Interviewer: The target is the Zn-dependent peptidase ImmA (M78 family) from Micrococcales: MHSKENPQPTRTLSLASTSLTLPRGRAYDPFEHADALGIPVYVRRLRTANGRYFREYGEILLSDRLRARDLRLTLSHELGHAELLHPDDRPKHEKQADQFAAQNLICPDELADLYGWCRDERRIVAELGVTTTLFRSFILSRAA

The starting minibinder is: SEYLEEGIELAKKLQSGEIDEEEALEGLPPISKKYGVDPRKLRQYFLAMEKNGPEMTEEQLEAAINQ

Predicted starting complex, target first:
Amino acid sequence: MHSKENPQPTRTLSLASTSLTLPRGRAYDPFEHADALGIPVYVRRLRTANGRYFREYGEILLSDRLRARDLRLTLSHELGHAELLHPDDRPKHEKQADQFAAQNLICPDELADLYGWCRDERRIVAELGVTTTLFRSFILSRAA
Amino acid sequence: SEYLEEGIELAKKLQSGEIDEEEALEGLPPISKKYGVDPRKLRQYFLAMEKNGPEMTEEQLEAAINQ
């Protein structure tokens, strides 16, 4: 369900604890996550960016040129900026946002199941519906 | 009101394609700060202008954001 012109303050207050129960991996829906956090998401025309978190308004823009997979991945990334209260998009903040997205988009159990029949990274990334960057961010966070 | 005139001008630029949504939202906080107006209200007005067109009176904008 997508939030539009109706961000409600009570959603923000009541949904902070709900983010702890959201599923990971294939069942993860960043639009539901945004709703749980009370963060309005607008799909609009953007010249170059895929997405942007606006701290001043607590809102996210996503490019209307994105297909479903990239909307999902981009929103997951922008939620990282929102949840970590990033004031800008410095490289360290981008890395942290990717780590946030990867932790939600990839479930260790689903990955283990894939490893049971596939050794090819490209195919694993495709099966998970993520990018190589997000997959590697997930792997690095597990090694730490 | 002067802040509304600046907001309408920004909405017109968005409608014409001179700027995109990212540029429009970057333009709102300076207007709010310049005139000391509630940034949340100005944002709501802007959303109403996107939906209904920028040529709206303040009364029409209030009606639109009050549902």

Designer: All structures and binding effects here come from computational prediction, not laboratory measurement.

Interviewer: What does L14W+R43V do to binding?

Designer: Decline, predicted to be steep. Binder Leu14 grazes target Arg45, while Arg43, in helix 3, lies against target Tyr57 and forms a salt bridge with Glu59. Valine cannot make that bridge, but the design has no reliable pose, and neither edit can be blamed alone.

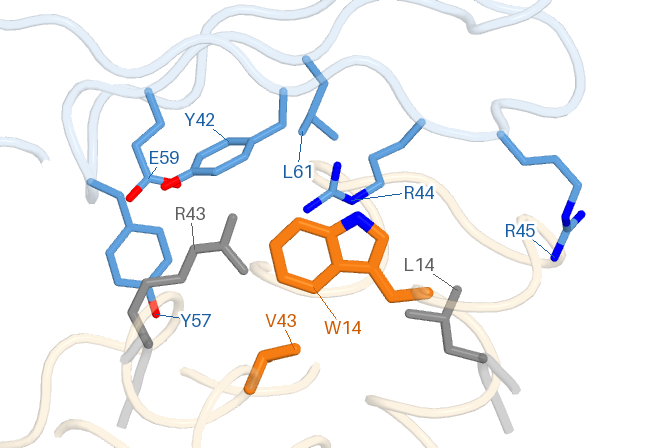
R43V+L14W overlaid on the earlier pose near target Arg45, Tyr57 and Glu59, with old side chains gray, new ones orange and target residues blue. In every panel, a dashed line is a polar contact in that particular model; the discussion ignores those that don't recur across predictions.

Interviewer: Does E21D reduce affinity?

Designer: Yes, predicted affinity falls sharply. Binder Glu21, in helix 2, pairs with target Arg44, touches Leu61 and hydrogen-bonds to Arg45, backbone to backbone. The shorter aspartate keeps only the Arg44 interactions, suggesting that charge alone is insufficient here.

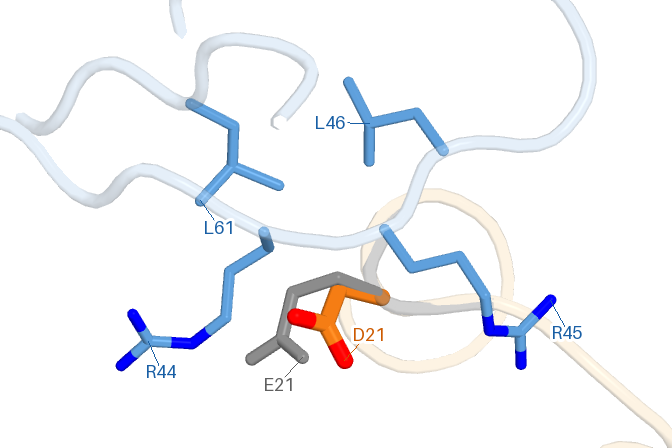
E21D beside target Arg44, Arg45 and Leu61.

Interviewer: Does E21Y weaken or strengthen binding?

Designer: It strengthens predicted binding and becomes the incumbent. Tyrosine gives up the salt bridge but still rests against target Arg44 and Leu61 and keeps the Arg45 backbone bond. Binder Glu26 also gains contact with target Phe54. A broad ring may cover this patch better than glutamate.

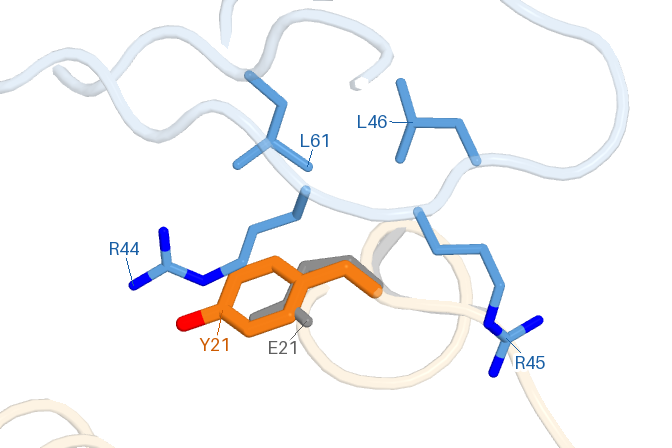
E21Y beside target Arg44, Arg45 and Leu61.

Interviewer: Before I order L14F+E26L, does it hurt binding?

Designer: Yes, binding is expected to suffer. Binder Phe14 makes no lasting contact, and Leu26 still touches target Arg52 and Phe54 but loses the Arg52 salt bridge. Backbone bonds from binder Ile19 and Tyr21 to target Arg45 also disappear, and new contacts with Tyr57 apparently don't compensate.

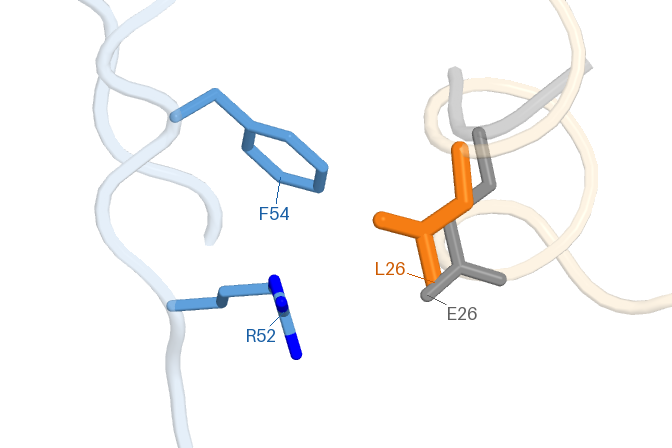
E26L beside target Arg52 and Phe54.

Interviewer: Would P29L make a stronger or weaker binder?

Designer: Weaker, by prediction. Binder Pro29, in helix 2, touches target Tyr57, and leucine reaches Phe54 and Glu56 too. However, binder Tyr21 loses its backbone bond to target Arg45, which may outweigh the extra packing.

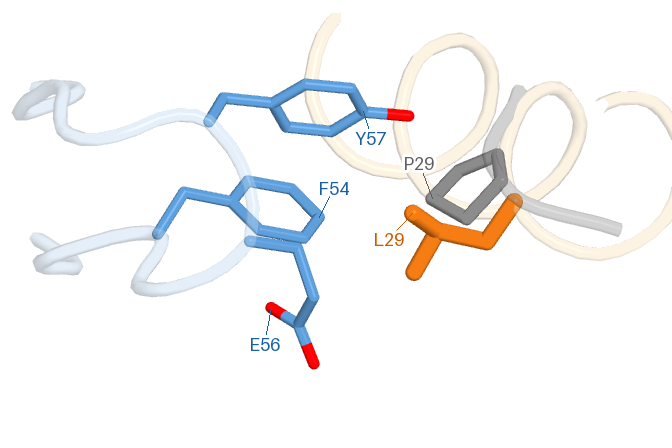
P29L beside target Phe54, Glu56 and Tyr57.

Interviewer: Sum up the effect of S16N+L25Y.

Designer: A large predicted decline. Binder position 16 makes no stable contact either way. Leu25, in helix 2, sits against target Phe54 and Leu61; tyrosine adds Tyr57 and a hydrogen bond to Glu59. Packing on target Arg45 and Arg52 is lost elsewhere, so the bulkier ring may shift the fit, though the edits aren't separated.

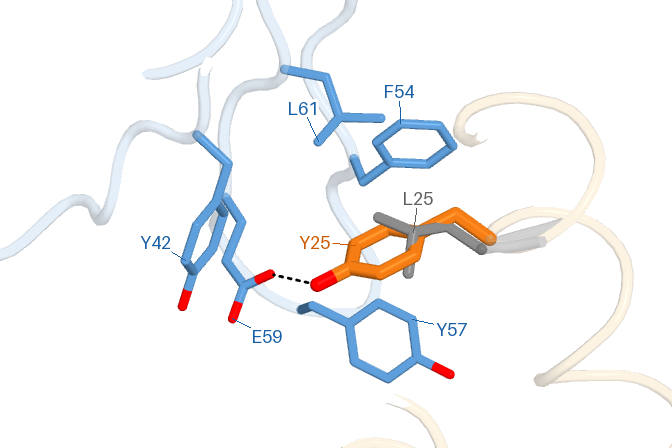
L25Y among target Phe54, Tyr57, Glu59 and Leu61.

Interviewer: Does Y21D+E50S reduce affinity?

Designer: Yes, modelled affinity drops greatly, and no dependable pose emerges. The edits remove the ring lying against target Arg44 and Leu61, plus the salt bridge from binder helix 3 to that arginine. Aspartate already fares badly here, so the share due to E50S is unknown.

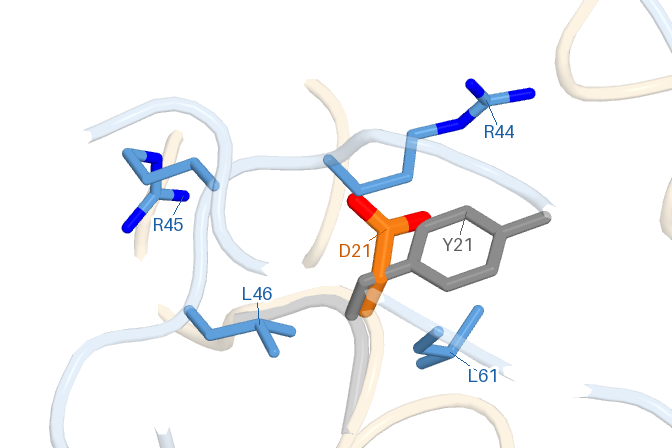
Y21D near target Arg44, Arg45 and Leu61.

Interviewer: Does P29L+R40K weaken or strengthen binding?

Designer: It strengthens computed binding, and both edits join the incumbent. Binder Leu29 touches target Glu56 and Tyr57. In helix 3, Lys40 leans on that tyrosine, where Arg40 hydrogen-bonds to its backbone, and binder Leu25 and Pro39 now engage it too. Since P29L alone loses, R40K appears to make the difference, at least alongside leucine.

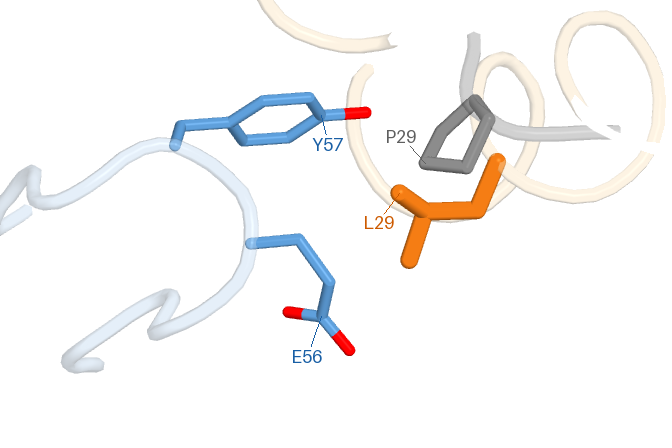
P29L beside target Glu56 and Tyr57.

Interviewer: Before Y21F+L47Y goes on the order sheet, does it hurt?

Designer: Yes, predicted binding suffers. Binder Phe21 keeps tyrosine's contacts despite lacking the hydroxyl, and position 47, in helix 3, still meets target Tyr42. The contacts don't explain this loss.

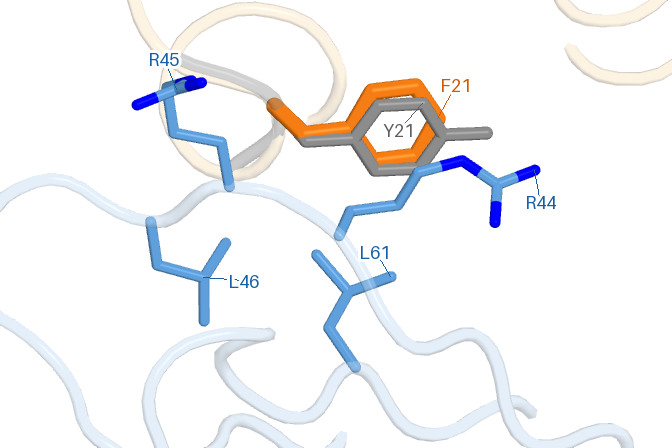
Y21F beside target Arg44, Arg45 and Leu61.

Interviewer: A verdict on A11M?

Designer: Improvement, as predicted, so it enters the incumbent. Neither alanine nor methionine at this helix 1 position holds a target contact, so the interface offers no explanation. Methionine might improve the binder's internal packing.

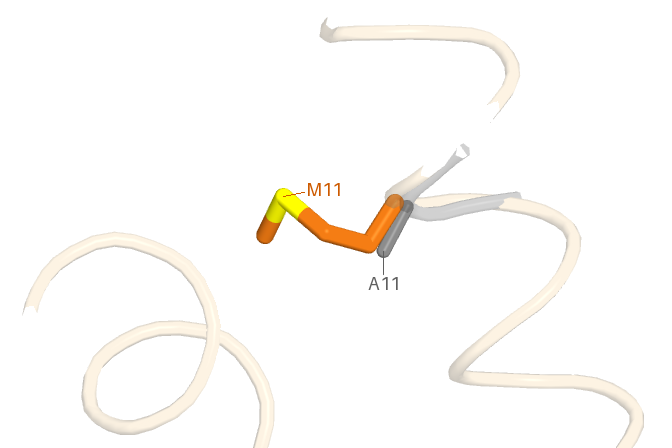
A11M, with no target residue near enough to draw.

Interviewer: Does L25K reduce affinity?

Designer: Yes, severely in the prediction. Binder Leu25 nestles against target Phe54, Tyr57 and Leu61. Lysine keeps only Phe54 and loses the backbone bond to Tyr57. Its new salt bridge with target Glu59 seems a poor trade for that hydrophobic packing.

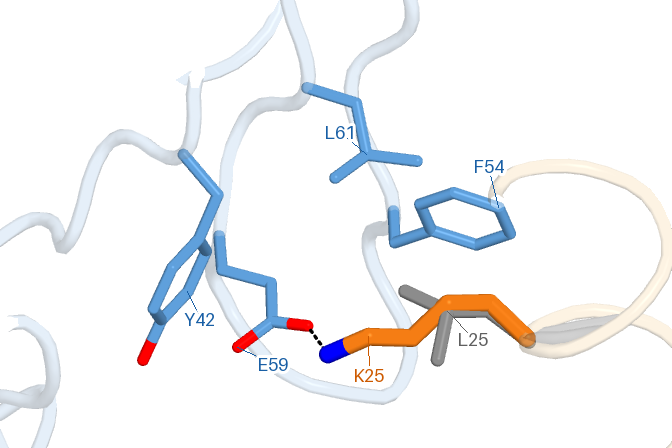
L25K near target Phe54, Glu59 and Leu61, with the old binder overlaid on the new pose.

Interviewer: Does E23I+L28H weaken or strengthen binding?

Designer: It weakens modelled binding. Both edits lie in helix 2. Isoleucine loses the salt bridge to target Arg47, while binder position 28 only brushes target Tyr57 before and after. The missing charge pair is a plausible cause, but it isn't isolated.

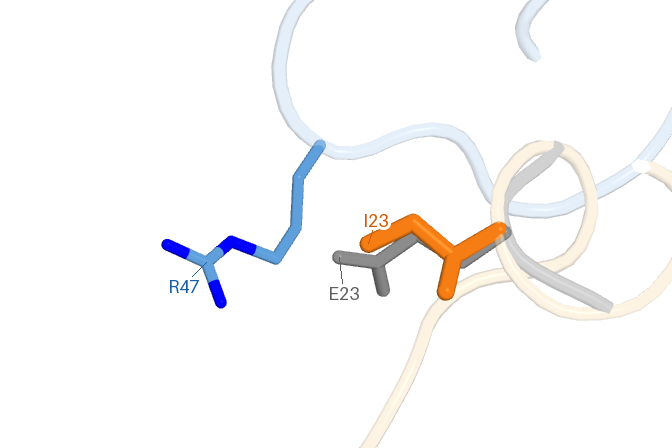
E23I near target Arg47.

Interviewer: Would D20K+Y21W give a stronger or weaker binder?

Designer: Far weaker, the prediction says, with no trustworthy pose. The binder's loop residue Asp20 lies along target Arg45, Leu46 and Arg47 and hydrogen-bonds to the Arg47 backbone. Lysine could be repelled by those arginines, or tryptophan could be too large for the tyrosine site.

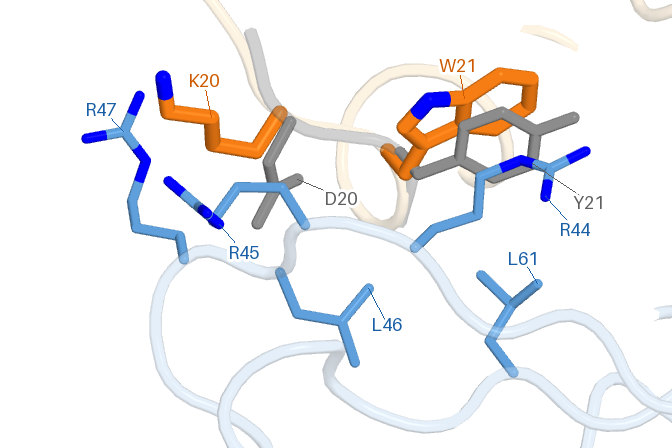
D20K+Y21W near target Arg44, Arg45, Leu46, Arg47 and Leu61.

Interviewer: Before I order L25D, does it hurt binding?

Designer: Yes, expected binding suffers. Aspartate keeps the contact with target Phe54 and the backbone bond to Tyr57, but stops packing against Tyr57 and Leu61. As with lysine, a charge seems ill suited to this greasy patch.

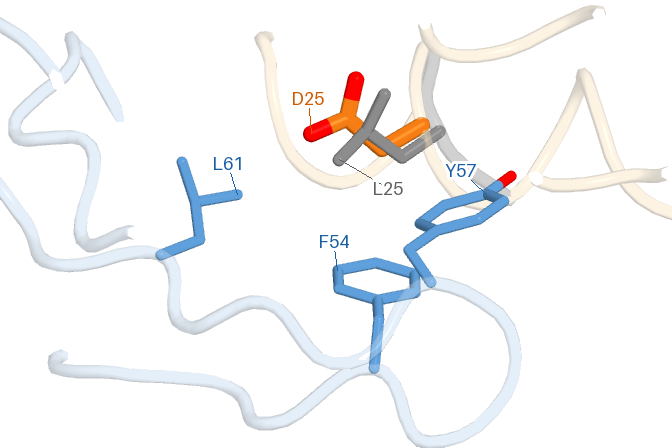
L25D near target Phe54, Tyr57 and Leu61, with the old binder overlaid on the new pose.

Interviewer: With K40E, is the binder stronger or weaker?

Designer: Weaker, as computed. Glutamate loses lysine's contact with target Tyr57, as does binder Pro39, and the backbone bond from binder Leu25 to that tyrosine goes too. Repulsion from nearby target Glu56 may contribute.

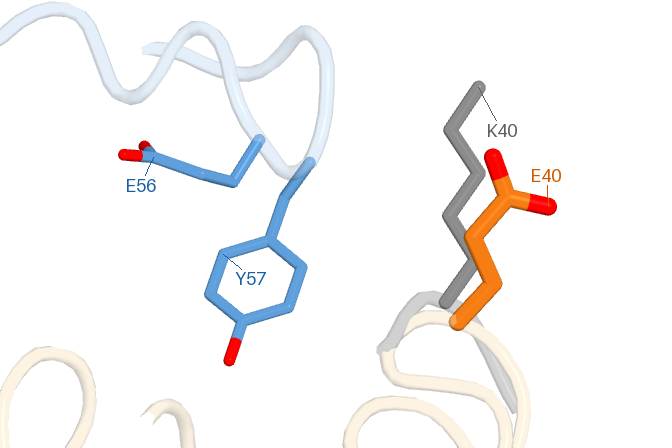
K40E near target Glu56 and Tyr57.

Interviewer: Describe the effect of L14I.

Designer: Decline, in the model. In the incumbent, Leu14 of helix 1 makes a backbone hydrogen bond to target Arg45, whereas isoleucine only skims that residue. Branching nearer the backbone may disturb the geometry.

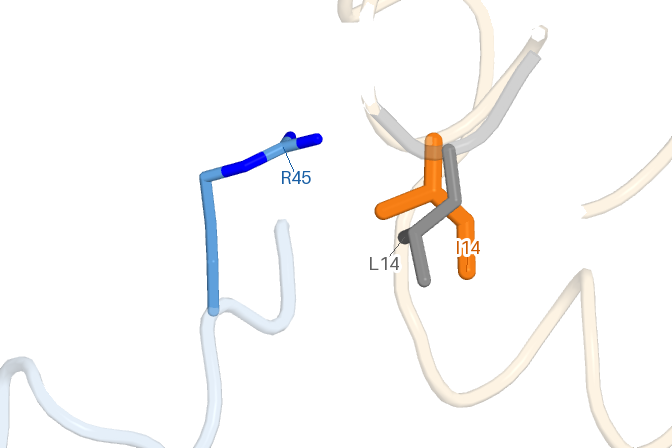
L14I beside target Arg45.

Interviewer: Does E26A reduce affinity?

Designer: No, predicted affinity stays about level, and the incumbent stands. Alanine gives up the salt bridge to target Arg52 and most contact with Phe54. Binder Glu22 shifts its packing from target Phe54 to Arg52, perhaps compensating.

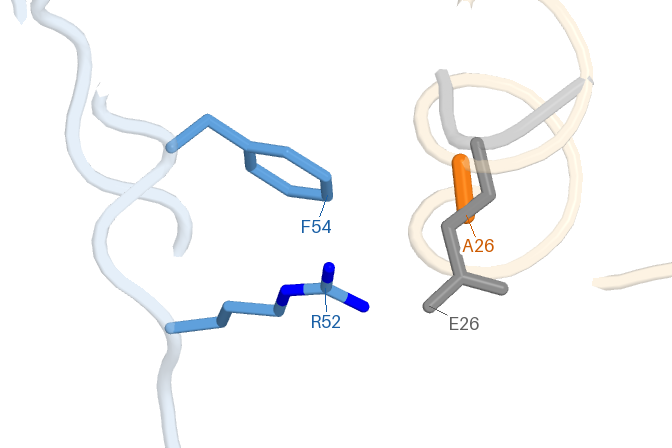
E26A near target Arg52 and Phe54.

Interviewer: Does Y21L weaken or strengthen binding?

Designer: It weakens predicted binding. Leucine still meets target Arg44 and Leu61, but binder positions 14, 19 and 21 all lose their backbone bonds to target Arg45. Tyrosine's shape may help keep those backbones aligned.

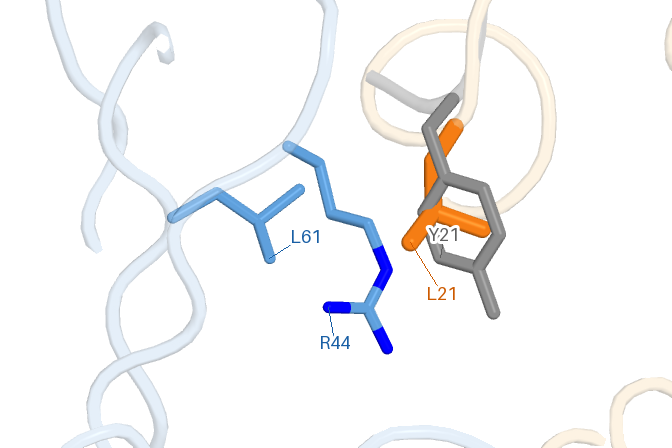
Y21L near target Arg44 and Leu61, with the old binder overlaid on the new pose.

Interviewer: Which design is best overall?

Designer: The incumbent with A11M+E21Y+P29L+R40K, predicted to bind far better than the start, with a confidently modelled interface: SEYLEEGIELMKKLQSGEIDYEEALEGLLPISKKYGVDPKKLRQYFLAMEKNGPEMTEEQLEAAINQ

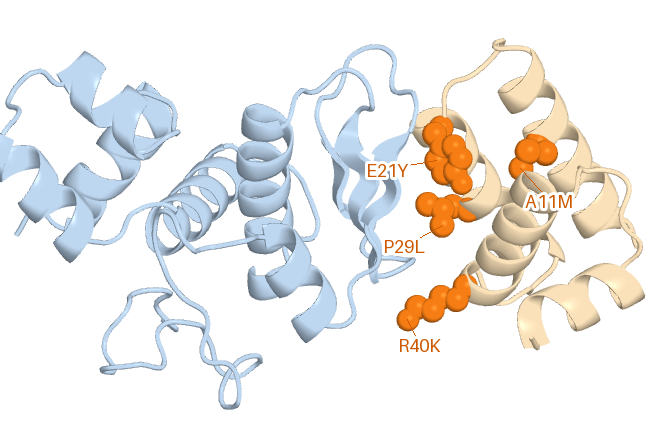
The final complex, with the target pale blue, the binder pale orange and side chains that differ from the start as orange spheres.

Interviewer: What does this target want from a binder?

Designer: The predictions favor hydrophobic packing on the target's strands, bordered by complementary charges. On the binder, that means tyrosine at 21 against target Arg44 and Leu61, and leucine at 25 against target Phe54, Tyr57 and Leu61. Binder Leu29 with Lys40 suits the area around target Tyr57, and binder Met11 helps without a lasting contact.

They also favor keeping the backbone hydrogen bonds from binder Leu14, the loop at 17 to 20 and Tyr21 to target Arg45 and Arg47. Acidic binder residues at 20, 22, 23 and 50 face the target's arginines, and binder Arg43 pairs with target Glu59, though no single edit establishes their separate worth. Binder Glu26 can give way to alanine at little predicted cost.

The predictions disfavor a charge at binder position 25, aspartate or leucine at 21, glutamate at 40, isoleucine at 14, and Leu29 without Lys40. Added contacts are no guarantee of improvement, especially when backbone bonds to target Arg45 are lost in exchange.